The binder covers a patch of 7-methyl-GTP pyrophosphatase from Gammaproteobacteria where helix and loop residues meet. Several arginines and aspartates share this surface with nonpolar side chains, including methionine, leucine and valine.

Target sequence: MASKIVLATQSPYKRQLLSRLVGDFVTDPSGIDESPLAGEKPREQAARLAEAKAREVATRHAGTWIVGADQLAELDGRAVGKQPTAERAHAMLMSLSHRALSFHTAVCVLDPAGNAHAHSDLTVARFRPLDRALVERYLALDEPYDCTAAFRAEGAGPLLLEALETADPTAIVGLPLIWLASVLPLD

Starting design, a 91-residue minibinder: SRLAFVRRLHEQLTADYKEMAERGEISRAQQDAILSKLGQMLFYLDVVEEQPPSEAEKDELYAAILELIDEAEAIAPPPIPLHEKLARLAQ

Predicted structure:
């Protein structure tokens, strides 16, 4: 019998990713405060939020497997957010010219007994030298205004990169599927 | 406030360098390098506003912003000297 799995988000990207491993699951978005704590670094924040989302949703789903996740981008030790306008997205991408942007993708799986299994992935996106024409071309292709750092690795993002350093190419999209496959009840 | 002053300086520098580029006074490569510095400056301003740092950390962030402004000036000086703009904003 297949075990019931609940994904603690409405993200269509995370839904699509999880469906590659699990034929049947439900979504139930968490309602937690995602603000950073004082002095909290992006890696720590992503890990904390992944667990908090899973635990909040677990209050409504006794005896199930709960998947909580959170992803944050980091530049110079600071969290990088979404850039909702073309002007802000352009400025952000120009700032990344010949620099590296770190993505921390955290996941927490609560099993039916309430035991937590956690993982954090680090993916580093190394940007090539960028000019205005290249950035404008990218923005027209992806329109990445709902994306962290105005960047979509799974879209036209390779246009801007000279390298992507990762142990799991699914993590930057939103879930580290390699690790999740080792924990979830895939029967 | 200091944040408001420096955001206005960023806007002024952005406009000045755009006009210089349109007039052919700086090369495309110079403009791209300057835009990268101005983008980094904007990122630090966002950190100051959105991630409330300690006062010591604020001072470090503004020092980094001043270094970025100096680096942009070294690529191509703006029409009004940066030290003059900063002095006006500090009043």
């Amino acid at each position: 019998m297949a075990s019931k799995i609940v994904l603690a988000t409405q993200s269509p990207y995370k839904r699509q990713l999880l469906s590659r491993l699990v034929g049947d699951f439900v979504t139930d978005p968490s309602g937690i405060d995602e603000s950073p704590l004082a002095g909290e670094k992006p890696r720590e924040q992503a890990a904390r939020l992944a667990e908090a989302k899973a635990r909040e949703v677990a209050t409504r789903h006794a005896g199930t497997w709960i998947v909580g996740a959170d992803q944050l981008a980091e530049l110079d030790g600071r969290a990088v957010g979404k850039q909702p306008t073309a002007e802000r997205a352009h400025a952000m991408l120009m700032s990344l010219s010949h620099r590296a942007l770190s993505f921390h993708t955290a996941v927490c799986v609560l099993d039916p007994a309430g035991n937590a299994h956690a993982h954090s992935d680090l993916t580093v996106a190394r940007f090539r030298p960028l000019d205005r024409a290249l950035v404008e071309r990218y923005l027209a292709l992806d329109e990445p205004y709902d994306c962290t750092a105005a960047f979509r690795a799974e879209g036209a993002g390779p246009l801007l990169l000279e390298a992507l350093e990762t142990a799991d190419p699914t993590a930057i999209v939103g879930l580290p599927l390699i690790w999740l496959a080792s924990v979830l009840p895939l029967d | 406030s200091r944040l408001a002053f420096v955001r206005r300086l960023h806007e002024q520098l952005t406009a000045d360098y755009k006009e210089m580029a349109e007039r052919g006074e700086i090369s495309r490569a110079q403009q791209d390098a300057i835009l990268s510095k101005l983008g980094q400056m904007l990122f630090y301003l966002d950190v100051v506003e959105e991630q409330p740092p300690s006062e010591a950390e604020k001072d470090e962030l503004y020092a980094a912003i001043l270094e970025l402004i100096d680096e942009a000036e070294a690529i191509a000086p703006p029409p009004i000297p940066l030290h003059e703009k900063l002095a006006r904003l500090a009043q």

All structures here are predicted, and each verdict on binding comes from scoring their interfaces, with nothing measured.

## Mutant 1: G to Y at position 39

Mutating G to Y at position 39, in the binder's second helix, reduces predicted binding. The glycine only grazes target A91 and S95, while tyrosine rests against both and against M94. Elsewhere, though, binder Q31 loses its packing on target R132, binder D32 loses its hydrogen bond to that residue's backbone, and binder R7 is no longer near target R88. The ring may be nudging the helix out of place.

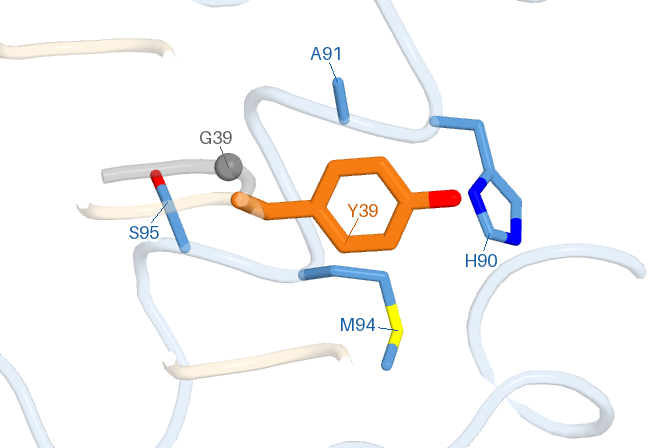
G to Y at position 39, with the old residue in gray, the new one in orange, and target H90, A91, M94 and S95 in blue. Throughout, dashed lines are the polar contacts of just the one model drawn; the text goes by what most predictions agree on, which may be fewer bonds.

## Mutant 2: F to L at position 43

With F to L at position 43, also in helix 2, the design is far inferior to the start by the score. Phenylalanine lies against target L75, R78 and V80, whereas the leucine mutant cannot be placed on the target with confidence. Leucine is hydrophobic too, so the ring's size and flat shape probably matter.

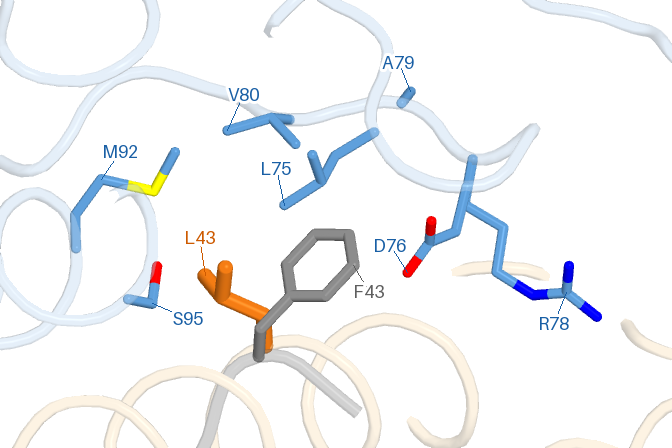
F to L at position 43, with target residues including L75, R78, V80 and M92.

## Mutant 3: Q to R at position 31

Predicted binding is greatly reduced by Q to R at position 31, in helix 2. The glutamine hydrogen bonds to target R132 and packs against it, but with arginine no reliable complex emerges. Repulsion between the two positive side chains is a likely cause.

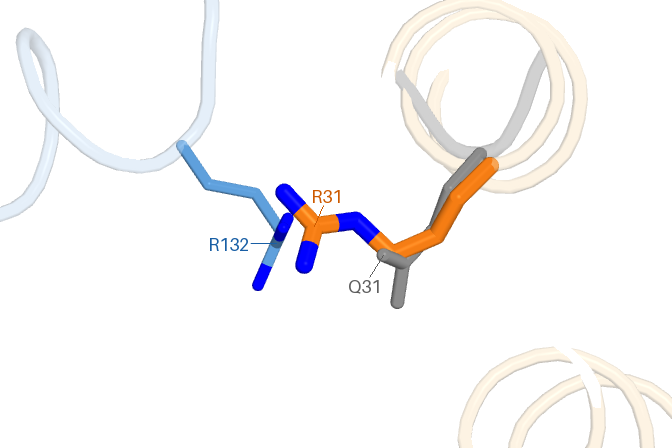
Q to R at position 31 near target R132, with the mutant laid onto the earlier design's pose.

## Mutant 4: Q to Y at position 31

Changing Q to Y at position 31 greatly improves predicted binding, making this the best design so far. Tyrosine gives up the hydrogen bond to target R132 but keeps the packing. Aromatic rings interact well with arginine's flat, positively charged end, which may more than repay the lost bond. Y31 is carried forward.

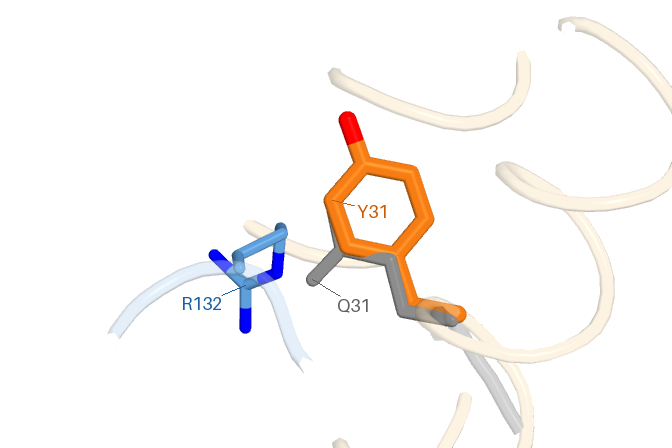
Q to Y at position 31, shown with target R132.

## Mutant 5: E to R at position 60

Adding E to R at position 60, in helix 3, gives a mutant inferior by the score to the Y31 design. Neither side chain makes a consistent contact with the target, so the contacts do not explain the result.

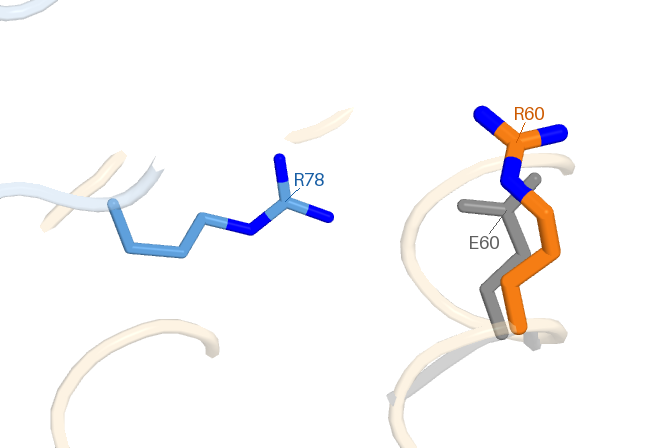
E to R at position 60, with target R78 drawn.

## Mutant 6: D to W at position 32

The mutation D to W at position 32, in helix 2, sharply reduces predicted binding. In the best design so far, the aspartate sits against target D131 despite their like charges and forms a salt bridge with target R132. Tryptophan leaves the binder without a convincing placement. Losing the polar link to R132 may cost more than relieving the repulsion gains.

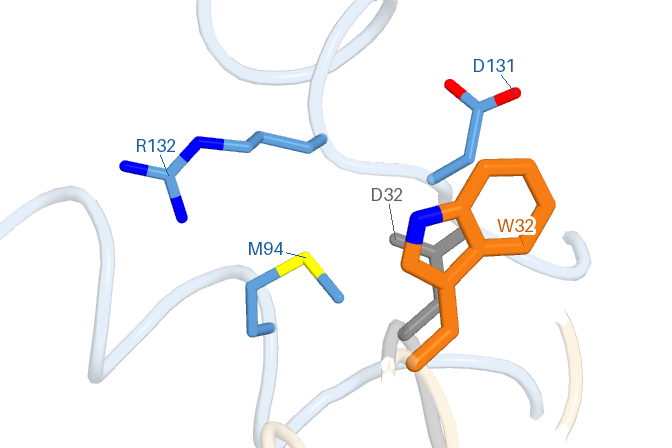
D to W at position 32, with target M94, D131 and R132.

## Mutant 7: E to K at position 57

A mutant with E to K at position 57, in helix 3, is far inferior by the score. The glutamate only brushes target R78 in the Y31 design, although the two form a salt bridge in the starting model. With lysine, the model finds no dependable binding position, plausibly because an attraction to R78 has become a repulsion.

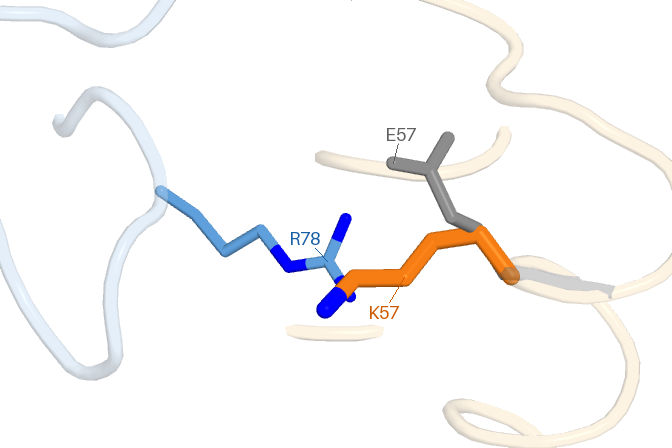
E to K at position 57 near target R78, overlaid on the earlier design's pose.

## Mutant 8: P to L at position 53

With P to L at position 53, in the loop between helices 2 and 3, the mutant is superior by the score. Proline has no consistent target contact, and leucine touches target R78 only lightly. However, neighbouring binder P52 now packs against target A38. Proline restricts the backbone, so replacing it may let the loop settle closer to the target. The best design so far now carries Y31 and L53.

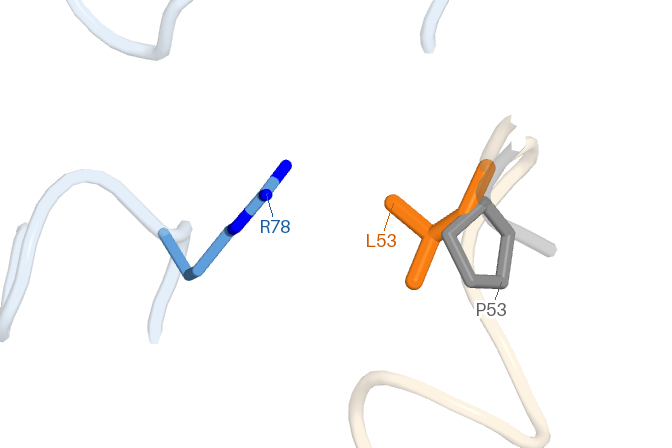
P to L at position 53, shown with target R78.

## Mutant 9: E to W at position 57

On this new background, E to W at position 57 greatly reduces predicted binding. Here the glutamate forms a salt bridge with target R78, and the tryptophan mutant yields no trustworthy complex. A large ring apparently cannot stand in for the negative charge.

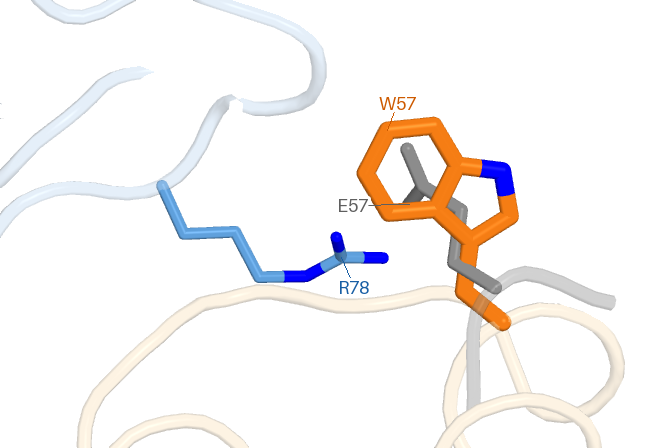
E to W at position 57, shown with target R78.

## Mutant 10: F to Q at position 43

By the score, F to Q at position 43 is far inferior to the best design so far. The phenylalanine now contacts target M92 as well as L75, R78 and V80, while the glutamine mutant's placement is uncertain. A flexible, polar amide is probably a poor match for this largely nonpolar patch.

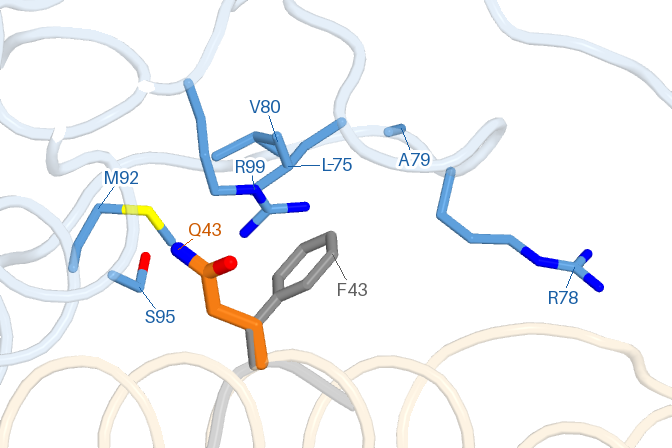
F to Q at position 43, laid onto the earlier design's pose, with target residues including L75, R78, V80 and M92.

## Mutant 11: F to D at position 43

Substituting F to D at position 43 strongly reduces predicted binding. The ring that rests on target L75, R78, V80 and M92 is gone, and no confident arrangement of the two proteins results. Aspartate could in principle pair with R78, but it is short and costly to bury. As with leucine and glutamine, the missing aromatic surface is the likely problem.

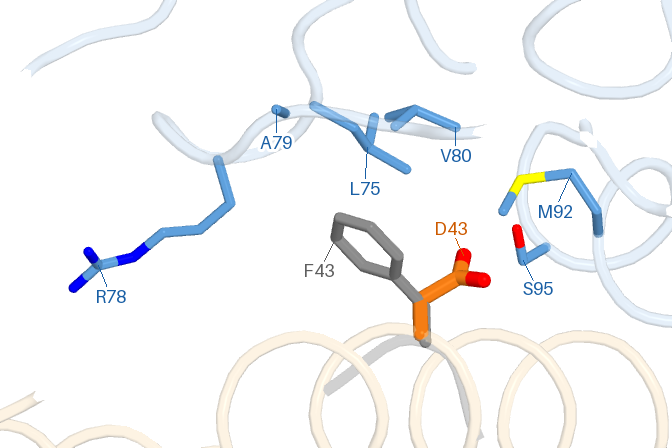
F to D at position 43, overlaid on the earlier design's pose, with target residues including L75, R78, V80 and M92.

## Mutant 12: L to E at position 35

Predicted binding is essentially unchanged by L to E at position 35, in helix 2. Leucine nestles against target M94 and R132. Glutamate keeps the M94 contact, forms a salt bridge with R132 and hydrogen bonds to target H90. The cost of drawing a charged group out of water may cancel these gains. The best design so far keeps L35.

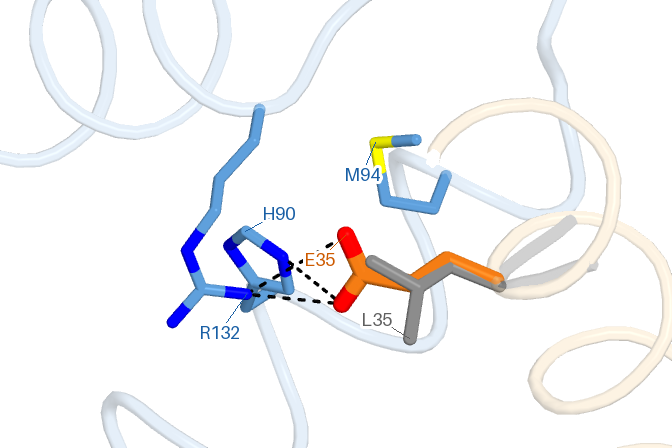
L to E at position 35, with target H90, M94 and R132.

## Mutant 13: E to Y at position 57

Mutating E to Y at position 57 makes the design far inferior by the score. Tyrosine hydrogen bonds to target R78 and lies against it, but the salt bridge is lost. Together with the lysine and tryptophan mutants, this suggests that negative charge matters more here than simply reaching the arginine.

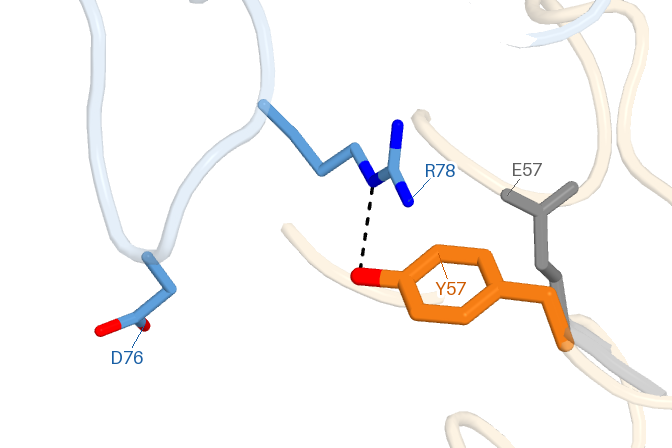
E to Y at position 57, with target D76 and R78.

## Mutant 14: Q to M at position 51

In the binder's loop, Q to M at position 51 greatly reduces predicted binding. Glutamine hydrogen bonds to the backbone of target A79. Methionine, similar in size but lacking the amide, leans on target P36 instead, and the salt bridge between binder E57 and target R78 also disappears. The glutamine's bond may anchor the loop and help position helix 3.

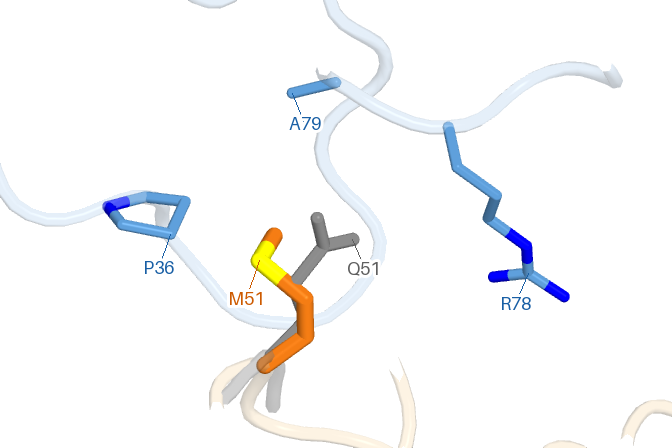
Q to M at position 51, with target P36, R78 and A79.

## Mutant 15: D to L at position 32

The design with D to L at position 32 is far inferior by the score. In the best design so far, the aspartate touches target D131 and hydrogen bonds to the backbone of target R132. The leucine mutant has no reliably modelled position. Neither leucine nor tryptophan can accept a hydrogen bond through its side chain, which could explain both results.

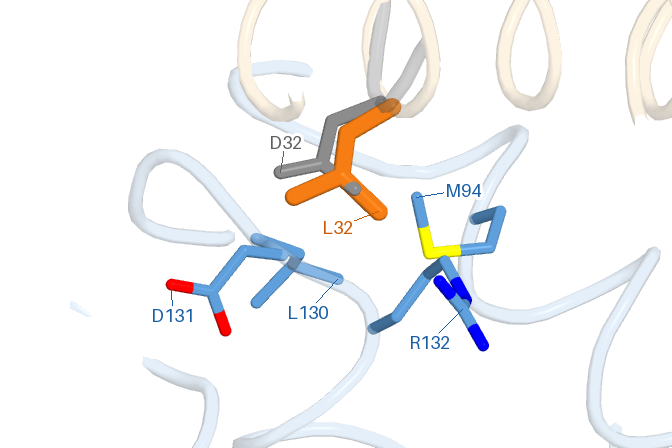
D to L at position 32, laid onto the earlier design's pose, with target M94, L130, D131 and R132.

## Mutant 16: L to Y at position 42

Predicted binding is reduced by L to Y at position 42, in helix 2. Leucine packs against target R88, and tyrosine extends that contact to target E87 and A91. The broader contact does not account for the decline.

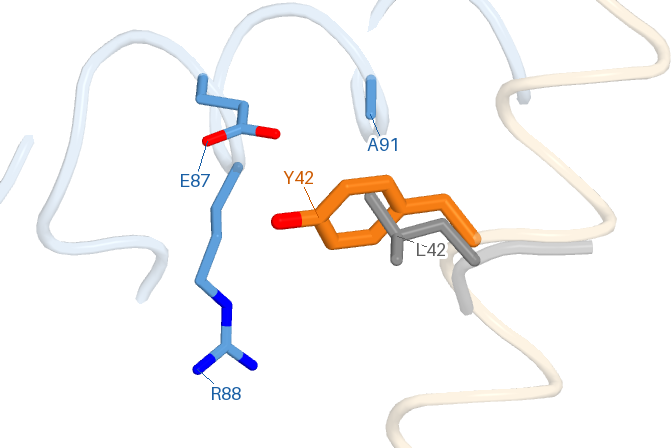
L to Y at position 42, with target E87, R88 and A91.

## What the predictions favor

The best design overall is mutant 8, combining Q to Y at position 31 with P to L at position 53. It is far superior to the start by the score, and its interface is predicted with confidence.

Final sequence: SRLAFVRRLHEQLTADYKEMAERGEISRAQYDAILSKLGQMLFYLDVVEEQPLSEAEKDELYAAILELIDEAEAIAPPPIPLHEKLARLAQ

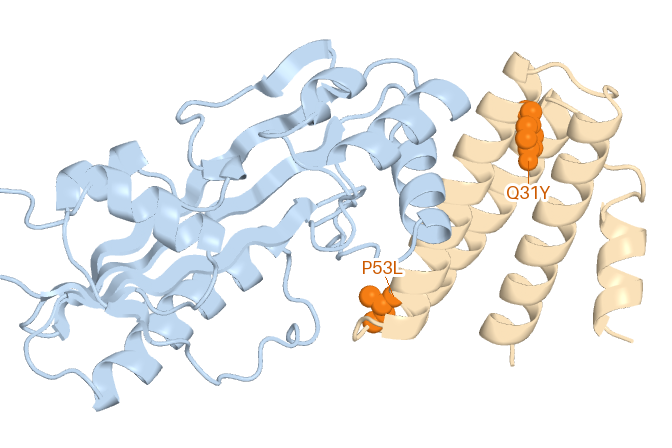
The whole final complex, with the target in pale blue, the binder in pale orange and the changed side chains, Y31 and L53, as orange spheres.

Binder helix 2 carries most of the modelled interface. The predictions favor phenylalanine at position 43, against target L75, R78, V80 and M92, and tyrosine at position 31, against target R132. At position 32 they prefer the small, polar aspartate despite nearby target D131, while position 35 accepts leucine or glutamate. Binder Y44 and D46 pair with target D76 and R88 respectively, but their importance is untested.

Beyond that helix, the predictions favor a glutamine at position 51 to hydrogen bond with the target backbone, leucine over proline at 53, and a negative side chain at 57 facing target R78. They argue against positive charges at binder positions 31, 57 and 60, hydrophobic replacements at 32 and 51, and tyrosine at 39 or 42, where touching more of the target comes with weaker predicted binding.